Redesigning a minibinder against ribosome-binding factor A

The binder covered a surface of ribosome-binding factor A, from Acidobacteriota, that runs from a helix and an exposed loop, across the neighbouring strands, and along a helix near the end of the chain. The surface mixes greasy patches with several acidic side chains.

Target sequence: MEQRALKHHRERLGEAIREEIGAILEGELGDPRIGLVTVSEVMIASNGKSAIVLVAVAGEEQEAVDTLEGLAAATGYIRHEVAARLGLRVAPELLFRLDQTERYGGRVEELLKRVNKRKKSSR

Starting binder: SLEEFLREFYAELKEAKESGNIKKVLIVIFKYMIRMLRILPESLILYEKTGDDEDLEQLEKKYKIYKDLKKLFNREKKEYEKQ

Modelled complex:
């Protein structure tokens, strides 16, 4: 019965954490391993103790690997800052994972090519 | 709304350019590129379900914005790498 309220609360907390981590990544970390990165989504585990932080990284696979290593090294600092900025006694443990959504762009492109091809053929 | 999306993008881009930090400029463009990309699946699924011309038009508008942001990102990244 109360699972919907807890899920909604976790989703709002996840959005707040996403915003704070985003601000940190935009200019507050000096680790040269961290490339061009943005936070796509934060998903709080059902027990509230950990969060998956999906990050998109520009460039090739090596840039993504280097960025994730740098973020892992900064996890304690980021967690502390998130807790402070959001007024949390204990922030969730942060687990950085690569966002693979860029693959979806190909599906949209293929659909639109098919639709445009039909419009030209039938006119 | 797409108008609101673009307004926010250009405001953040202006601030990043004023900072003089090219990495910050690239991050802002990349952020909005990814934001647009992540909303495409719902629009794609909606059009595939409905077949409505209006839903296709919305998908096309969003995809064009994504492609324009990607082009801008790639152009600015090349300039950054020259320096």
């Amino acid at each position: 019965m109360e699972q919907r309220a807890l899920k909604h609360h976790r989703e709002r907390l996840g959005e707040a954490i996403r915003e704070e981590i985003g601000a940190i990544l935009e200019g507050e970390l000096g680790d040269p391993r961290i490339g061009l990165v943005t936070v796509s989504e934060v998903m709080i585990a059902s027990n509230g103790k950990s969060a998956i932080v999906l990050v998109a990284v520009a460039g090739e696979e090596q840039e993504a690997v280097d960025t994730l290593e740098g973020l892992a090294a900064a996890t304690g600092y980021i967690r502390h800052e998130v807790a402070a900025r959001l007024g949390l006694r204990v922030a969730p443990e942060l687990l950085f994972r690569l966002d693979q959504t860029e693959r979806y762009g190909g599906r949209v492109e293929e659909l639109l090519k098919r639709v445009n091809k039909r419009k030209k053929s039938s006119r | 709304s797409l108008e609101e999306f673009l307004r926010e993008f250009y405001a953040e881009l202006k601030e990043a350019k004023e900072s003089g930090n090219i990495k910050k400029v690239l991050i802002v463009i990349f952020k909005y590129m990814i934001r647009m990309l992540r909303i495409l699946p719902e629009s794609l699924i909606l059009y595939e379900k409905t077949g409505d011309d209006e839903d296709l038009e919305q998908l096309e508008k969003k995809y064009k914005i994504y492609k324009d942001l990607k082009k801008l990102f790639n152009r600015e990244k090349k300039e950054y790498e020259k320096q």

This 83-residue binder met the target mainly through its second and third helices. Each candidate was built on the best design so far, called the template, and compared with it. All structures and outcomes here are computed predictions, and none was measured in an experiment. Substitutions always refer to the binder.

The first candidate combined F30->L, R38->T, E60->W and Y63->R. F30 had rested on target V37, T38 and A56 to A58, while R38 formed salt bridges with target E41 and D99. E60 paired with target K119, and Y63 lay against target V108, E109 and L112. The candidate ranked lower. The leucine no longer reached target A56 to A58, and the threonine made no lasting contact. New contacts from the tryptophan to target N116 and the arginine to target E109 apparently could not compensate.

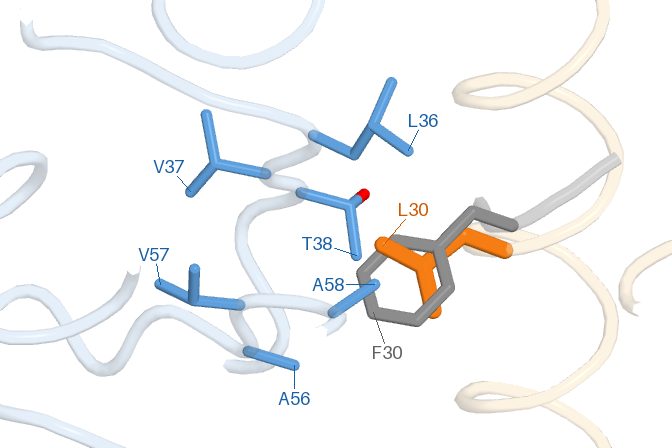
F30->L beside target V37, T38 and A56 to A58, with the old side chain gray, the new one orange and target residues blue. Only one of the repeated predictions is pictured each time, with dashes for its possible hydrogen bonds; the discussion ignores those that don't recur across predictions.

Next came I34->Q, R38->N, E60->D and K77->V. Besides the salt bridges at binder positions 38 and 60, these affected I34, which lay on target T38 and A56, and K77, which touched target L36. This design ranked far lower. The asparagine kept a hydrogen bond to target T101, but the salt bridges at both positions disappeared, and the valine fell short of target L36. Lost charge pairing probably contributed.

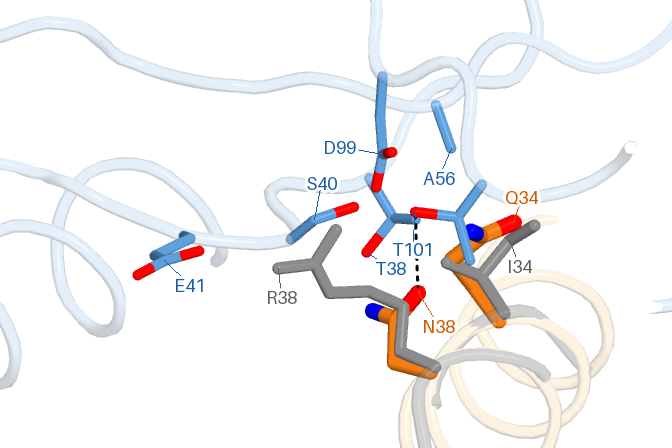
R38->N and I34->Q near target T38, E41, A56, D99 and T101.

F30->Y added a hydroxyl to the ring lying across the target's strands, and D55->Y changed a residue with no stable target contact. The pair ranked higher and became the template. Y30 retained most of the ring's packing and added hydrogen bonds to the backbone of target V57 and A58 and to target E102. Y55 still made no stable contact, so Y30 is the likelier cause: tyrosine suits a greasy patch bordered by polar partners.

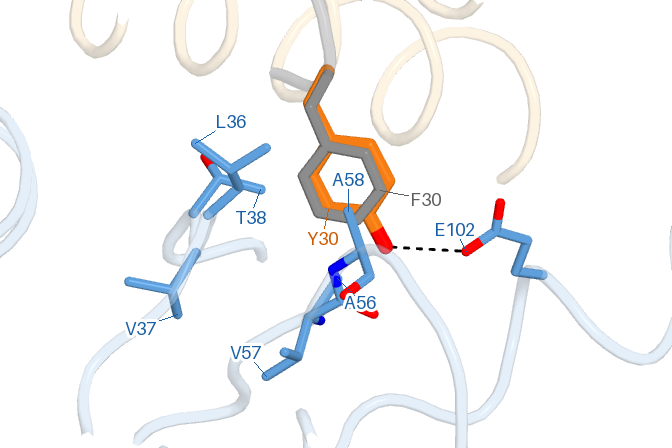
F30->Y with target T38, A56, V57, A58 and E102.

K23->T, I27->F, R38->T and F73->W were then tried together. K23 had hydrogen-bonded to the backbone of target I34, and it surrounded target L36 along with binder I27 and F73. R38 held its salt bridges. The result ranked far lower, and no reliable bound arrangement emerged. Crowding around target L36 or the loss of charged anchors could be responsible, but there were no contacts to check.

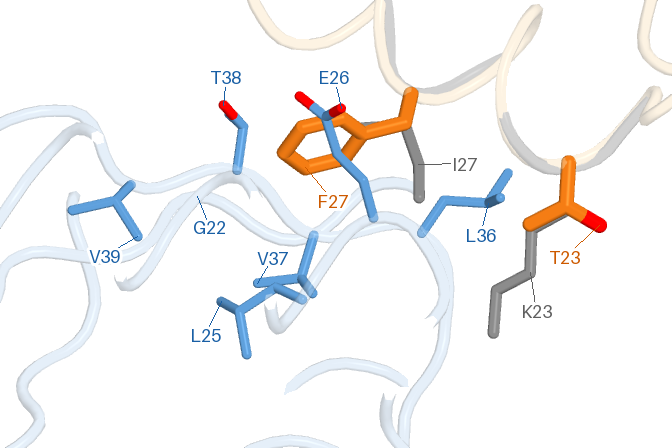
K23->T and I27->F laid onto the earlier design's pose, near target L25, E26 and L36.

Another candidate carried K24->R and P41->G. K24 only grazed target E26, and P41 had no persistent contact in this template. The ranking was essentially unchanged, so the template stayed. The arginine remained marginal, and the glycine brushed target Y104. Binder L44 and Y47 gained packing on the target's late helix while Y63 lost its hydrogen bond to target E109, perhaps an even trade.

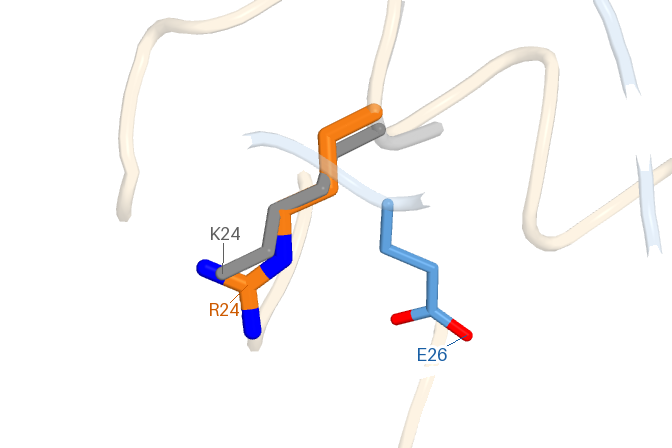
K24->R next to target E26.

The set K23->L, L26->R, L56->E and F73->V altered three residues touching target L36, as well as L56, which rested on target V115. It ranked far lower. The glutamate found a salt bridge with target K119, but the leucine could not make the lysine's backbone hydrogen bond, and the valine lost touch with the target. Binder K31 also lost its pairing with target E26. A loosened hold around the loop plausibly outweighed the new bridge.

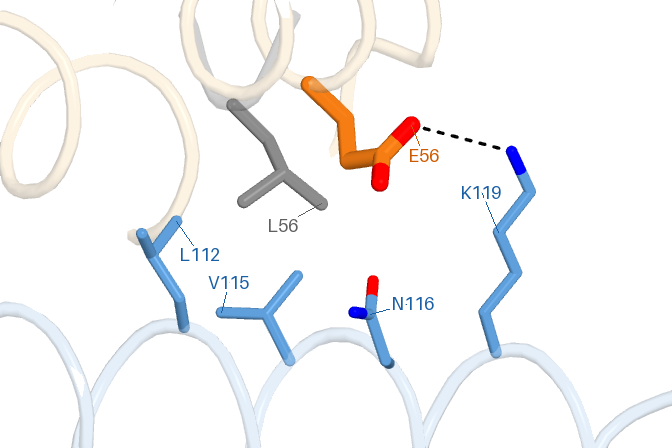
L56->E among target L112, V115, N116 and K119.

I34->M and E60->I replaced residues that, in this template, lay against target T38, A56 and E102 and against target L112, respectively. This candidate ranked lower. Methionine kept the same neighbours, while the new isoleucine only skimmed target L112. The contacts offer little explanation, although a flexible methionine may fit less snugly than a branched isoleucine.

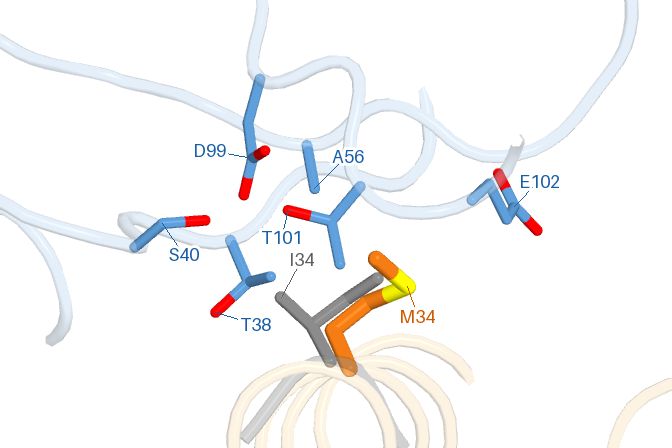
I34->M with target T38, A56 and E102.

E4->K, Y30->F, R38->A and K61->T came next. E4 and K61 lay off the interface, whereas Y30 supplied hydrogen bonds and R38 salt bridges. The combination ranked below the template. Phenylalanine still covered the strands but made no hydrogen bonds, and alanine hardly reached target T101. Either loss could account for the decline.

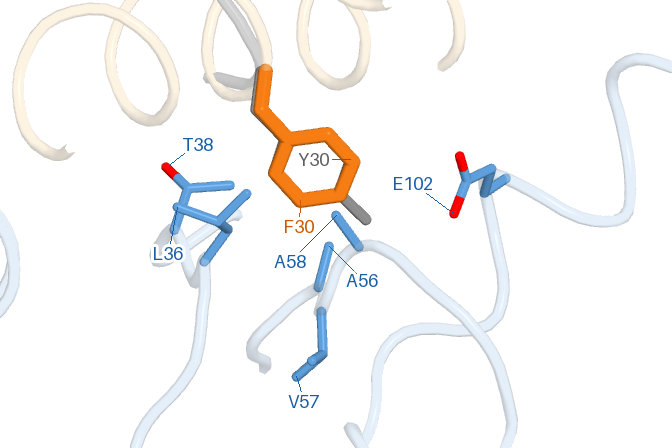
Y30->F with target A56, V57, A58 and E102.

The following candidate contained I27->A, L37->T, R38->I and Y66->F. I27 had touched target E26 and L36, L37 target T101 and E102, and R38 the acidic pair, target E41 and D99. Y66 had no regular partner. It ranked far lower, and the binder could not be placed on the target with confidence. Shrinking two packing residues while removing the arginine may have taken away too much of the second helix's grip.

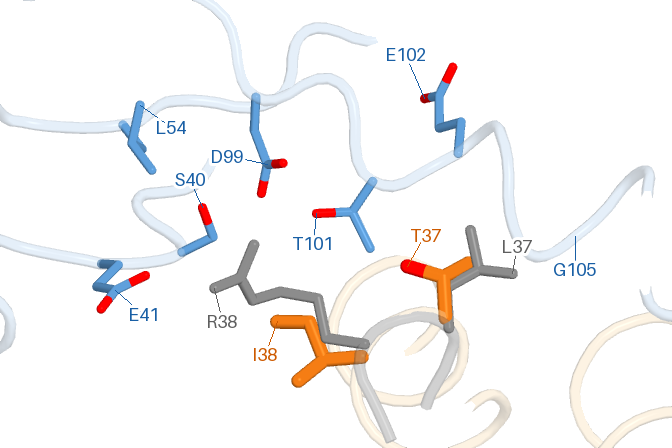
R38->I and L37->T near target E41, D99, T101 and E102.

E15->A, K23->R, L26->A and Y63->F were introduced together. E15 was outside the interface. K23 bonded to the backbone of target I34, L26 leaned on target L36, and Y63 packed along the late helix with a hydrogen bond to target E109. This design ranked higher, and all four substitutions passed into the new template. R23 hydrogen-bonded to the backbone of target L25, E26, G27 and G35. A26 still touched target L36, now joined by binder Y80, and F63 kept its packing without the hydroxyl. Arginine can donate hydrogen bonds to several carbonyls at once, making it an attractive explanation, though its effect was not isolated.

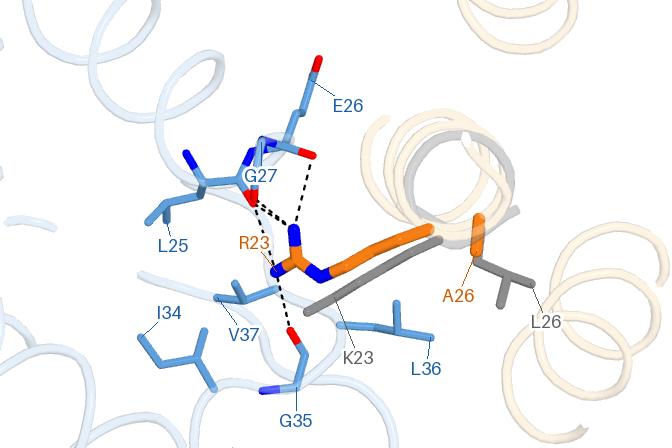
K23->R and L26->A beside target L25, E26, G27, G35 and L36.

On this template, P41->G and I45->N changed two residues that lacked lasting target contacts. The candidate ranked about level and was not kept. Both new residues brushed target Y104. Packing along the late helix shifted, with binder Y47 gaining contact and L59 losing it, apparently to no net effect.

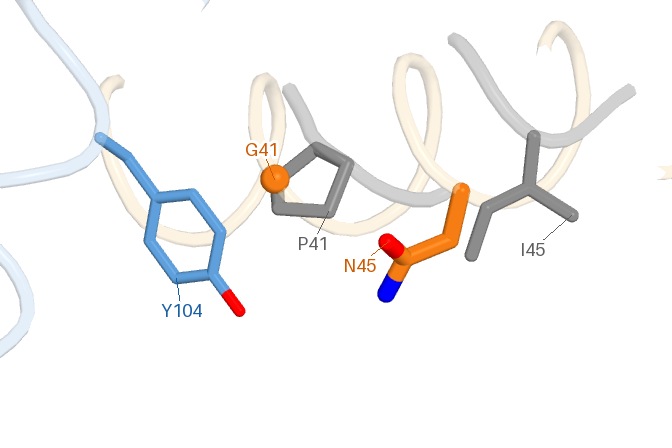
P41->G and I45->N near target Y104.

K24->R was tried again, now with K78->A. K24 was just within reach of target E26, and K78 had no target partner. The ranking hardly moved, and the template was retained. R24 did form a salt bridge with target E26, but a charge pair at the rim competes with water and may add little.

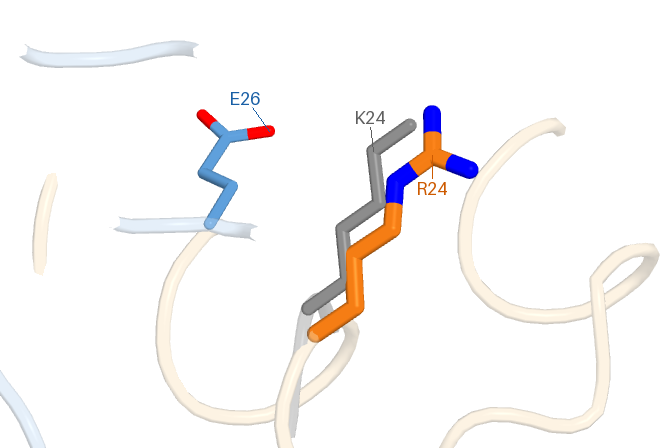
K24->R with target E26.

A further candidate brought together Y30->W, I34->N, L37->F and Y80->E. Y30 and I34 had covered the strands, L37 lay on target T101 and E102, and Y80 on target L36. It ranked far lower. Tryptophan bonded to the backbone of target A56 in place of the tyrosine's partners, asparagine bonded to target S40, and phenylalanine extended to target Y104 and G105. Meanwhile, the glutamate largely let go of target L36, and binder R23 lost its bonds to target L25, E26 and G27. The bulkier rings may have nudged the helix out of position.

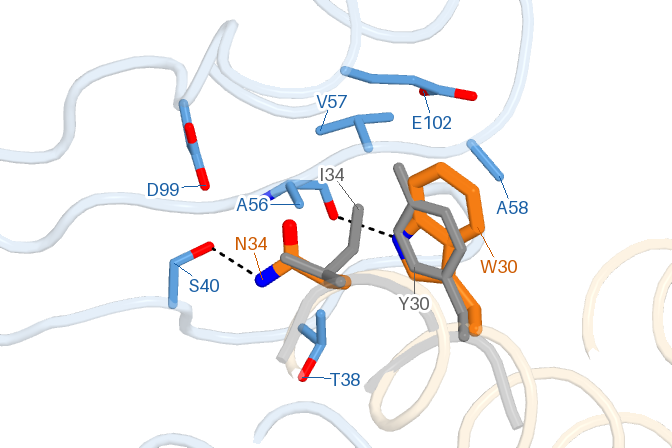
Y30->W and I34->N with target T38, S40, A56 and E102.

Y30->S and Y66->R replaced the tyrosine on the strands and another that only grazed target E102 and G105. The pair ranked far below the template and gave no trustworthy model of the complex. Serine has a hydroxyl but neither the reach nor the packing surface of tyrosine, which makes it the main suspect, although the arginine may have contributed.

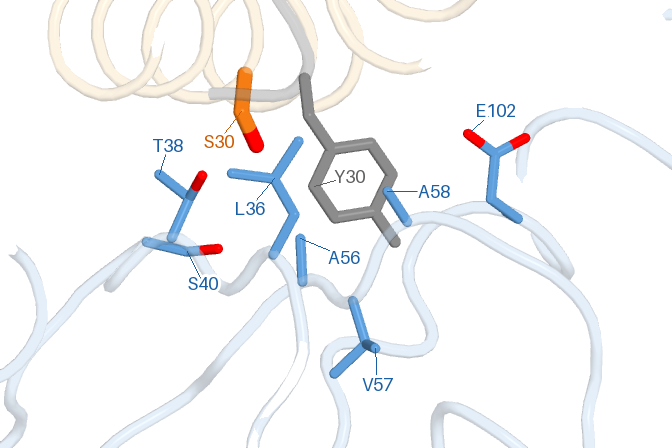
Y30->S near target T38, A56, V57, A58 and E102.

M36->A and E60->Q involved a residue with no stable contact and one that now only skimmed target L112 and N116. This candidate ranked on a par with the template, which stayed in place. Glutamine made the same light contacts, suggesting that the charge at binder position 60 mattered little here.

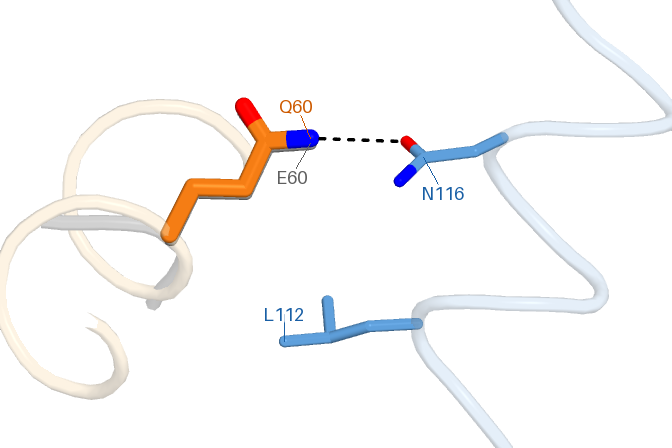
E60->Q beside target L112 and N116.

R23->S and A26->I changed the arginine bonded to the target's backbone and the alanine touching target L36. The design ranked far lower. Serine made no lasting contact, and although isoleucine touched target L36, binder K77 and Y80 no longer did. The missing hydrogen bonds are a likely cause, possibly compounded by the added bulk.

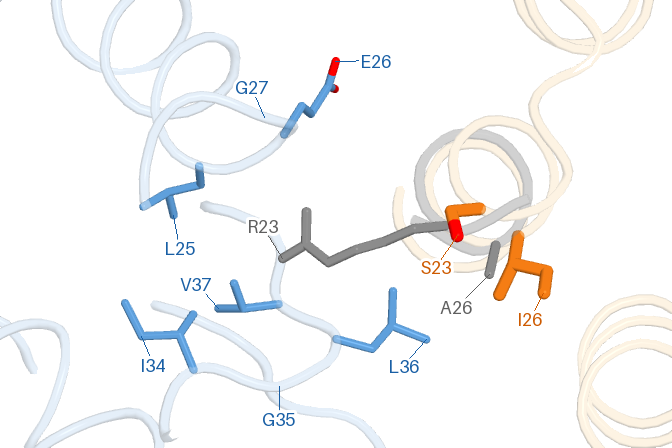
R23->S and A26->I near target L25, E26, G27, G35 and L36.

L37->Q and F63->R put polar side chains where leucine had packed against target T101 and E102, and phenylalanine against target V108, E109 and L112. The outcome was a lower ranking. Glutamine kept only target T101, and arginine gained a salt bridge with target E109 but left target V108. As in the first candidate, that bridge seemed a poor exchange for aromatic packing.

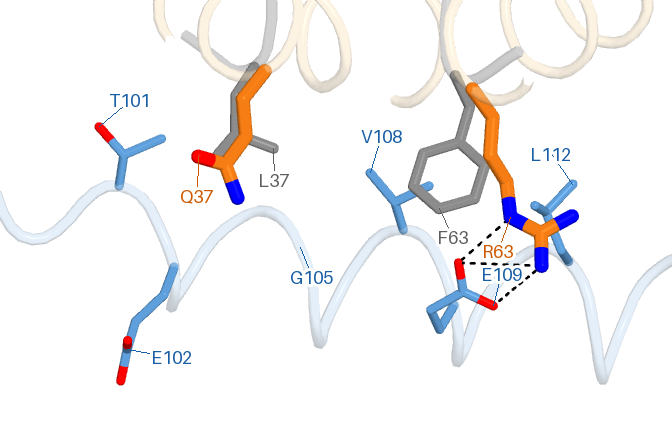
F63->R and L37->Q with target T101, E102, V108, E109 and L112.

L37->I, E60->F, F63->L and K77->Q revisited those two packing positions, along with the peripheral E60 and with K77, which touched target L36. This candidate ranked lower. F60 spread across target L112, V115, N116 and K119, and Q77 preserved its contact. However, I37 traded target E102 for G105, L63 lost target E109, and binder R23 lost its bond to target G27. Extra contact at the edge apparently did not offset these changes in fit.

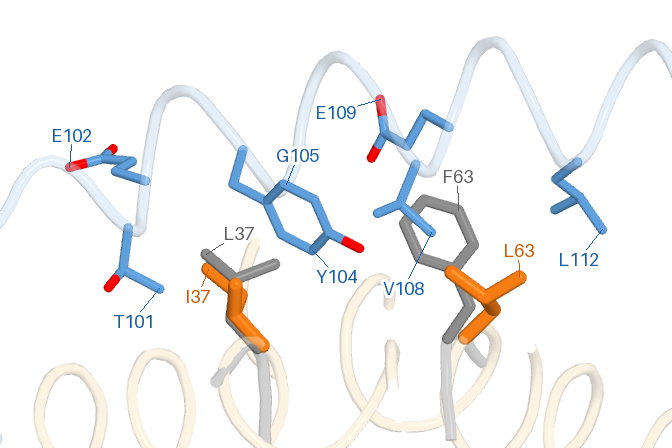
F63->L and L37->I with target T101, E102, G105, V108 and L112.

The best design overall carried E15->A, K23->R, L26->A, F30->Y, D55->Y and Y63->F. It ranked higher than the starting binder, and its interface was predicted with confidence.

Final binder: SLEEFLREFYAELKAAKESGNIRKVAIVIYKYMIRMLRILPESLILYEKTGDDEYLEQLEKKFKIYKDLKKLFNREKKEYEKQ

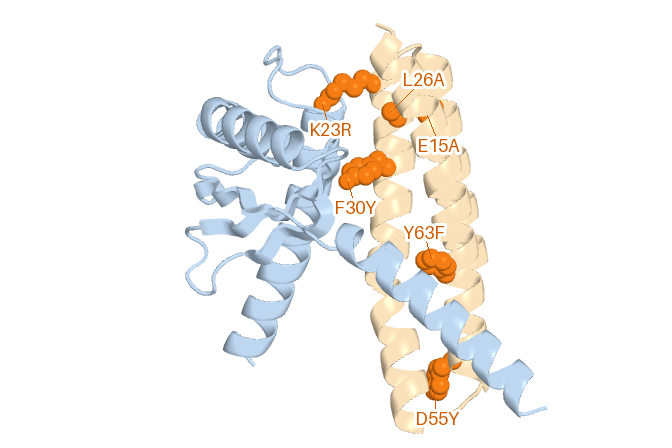
The final complex, with the target pale blue, the binder pale orange and side chains that differ from the start as orange spheres.

For this target, the predictions favored a binder that combined fitted packing with well-placed hydrogen bonds, though the grouped substitutions leave individual contributions uncertain. At the loop, they favored arginine at binder position 23 to engage the target's backbone, with a small A26 and with I27, F73, K77 and Y80 around target L36. Over the strands, they favored tyrosine at binder position 30, supplying both a ring and a hydroxyl, next to isoleucine at 34. Binder position 38 appeared to need arginine facing target E41 and D99, since every candidate that replaced it ranked lower. Along the late helix, leucine at binder position 37 and an aromatic ring at 63 were preferred, with the other leucines covering the target's greasy face.

The predictions argued against shortening the side chains at binder positions 23, 30 and 38, or trading hydrophobic packing for a new salt bridge. Binder positions 24, 36, 41, 45 and 78 tolerated the changes tried, as did 60 with glutamine, but none of these improved the ranking.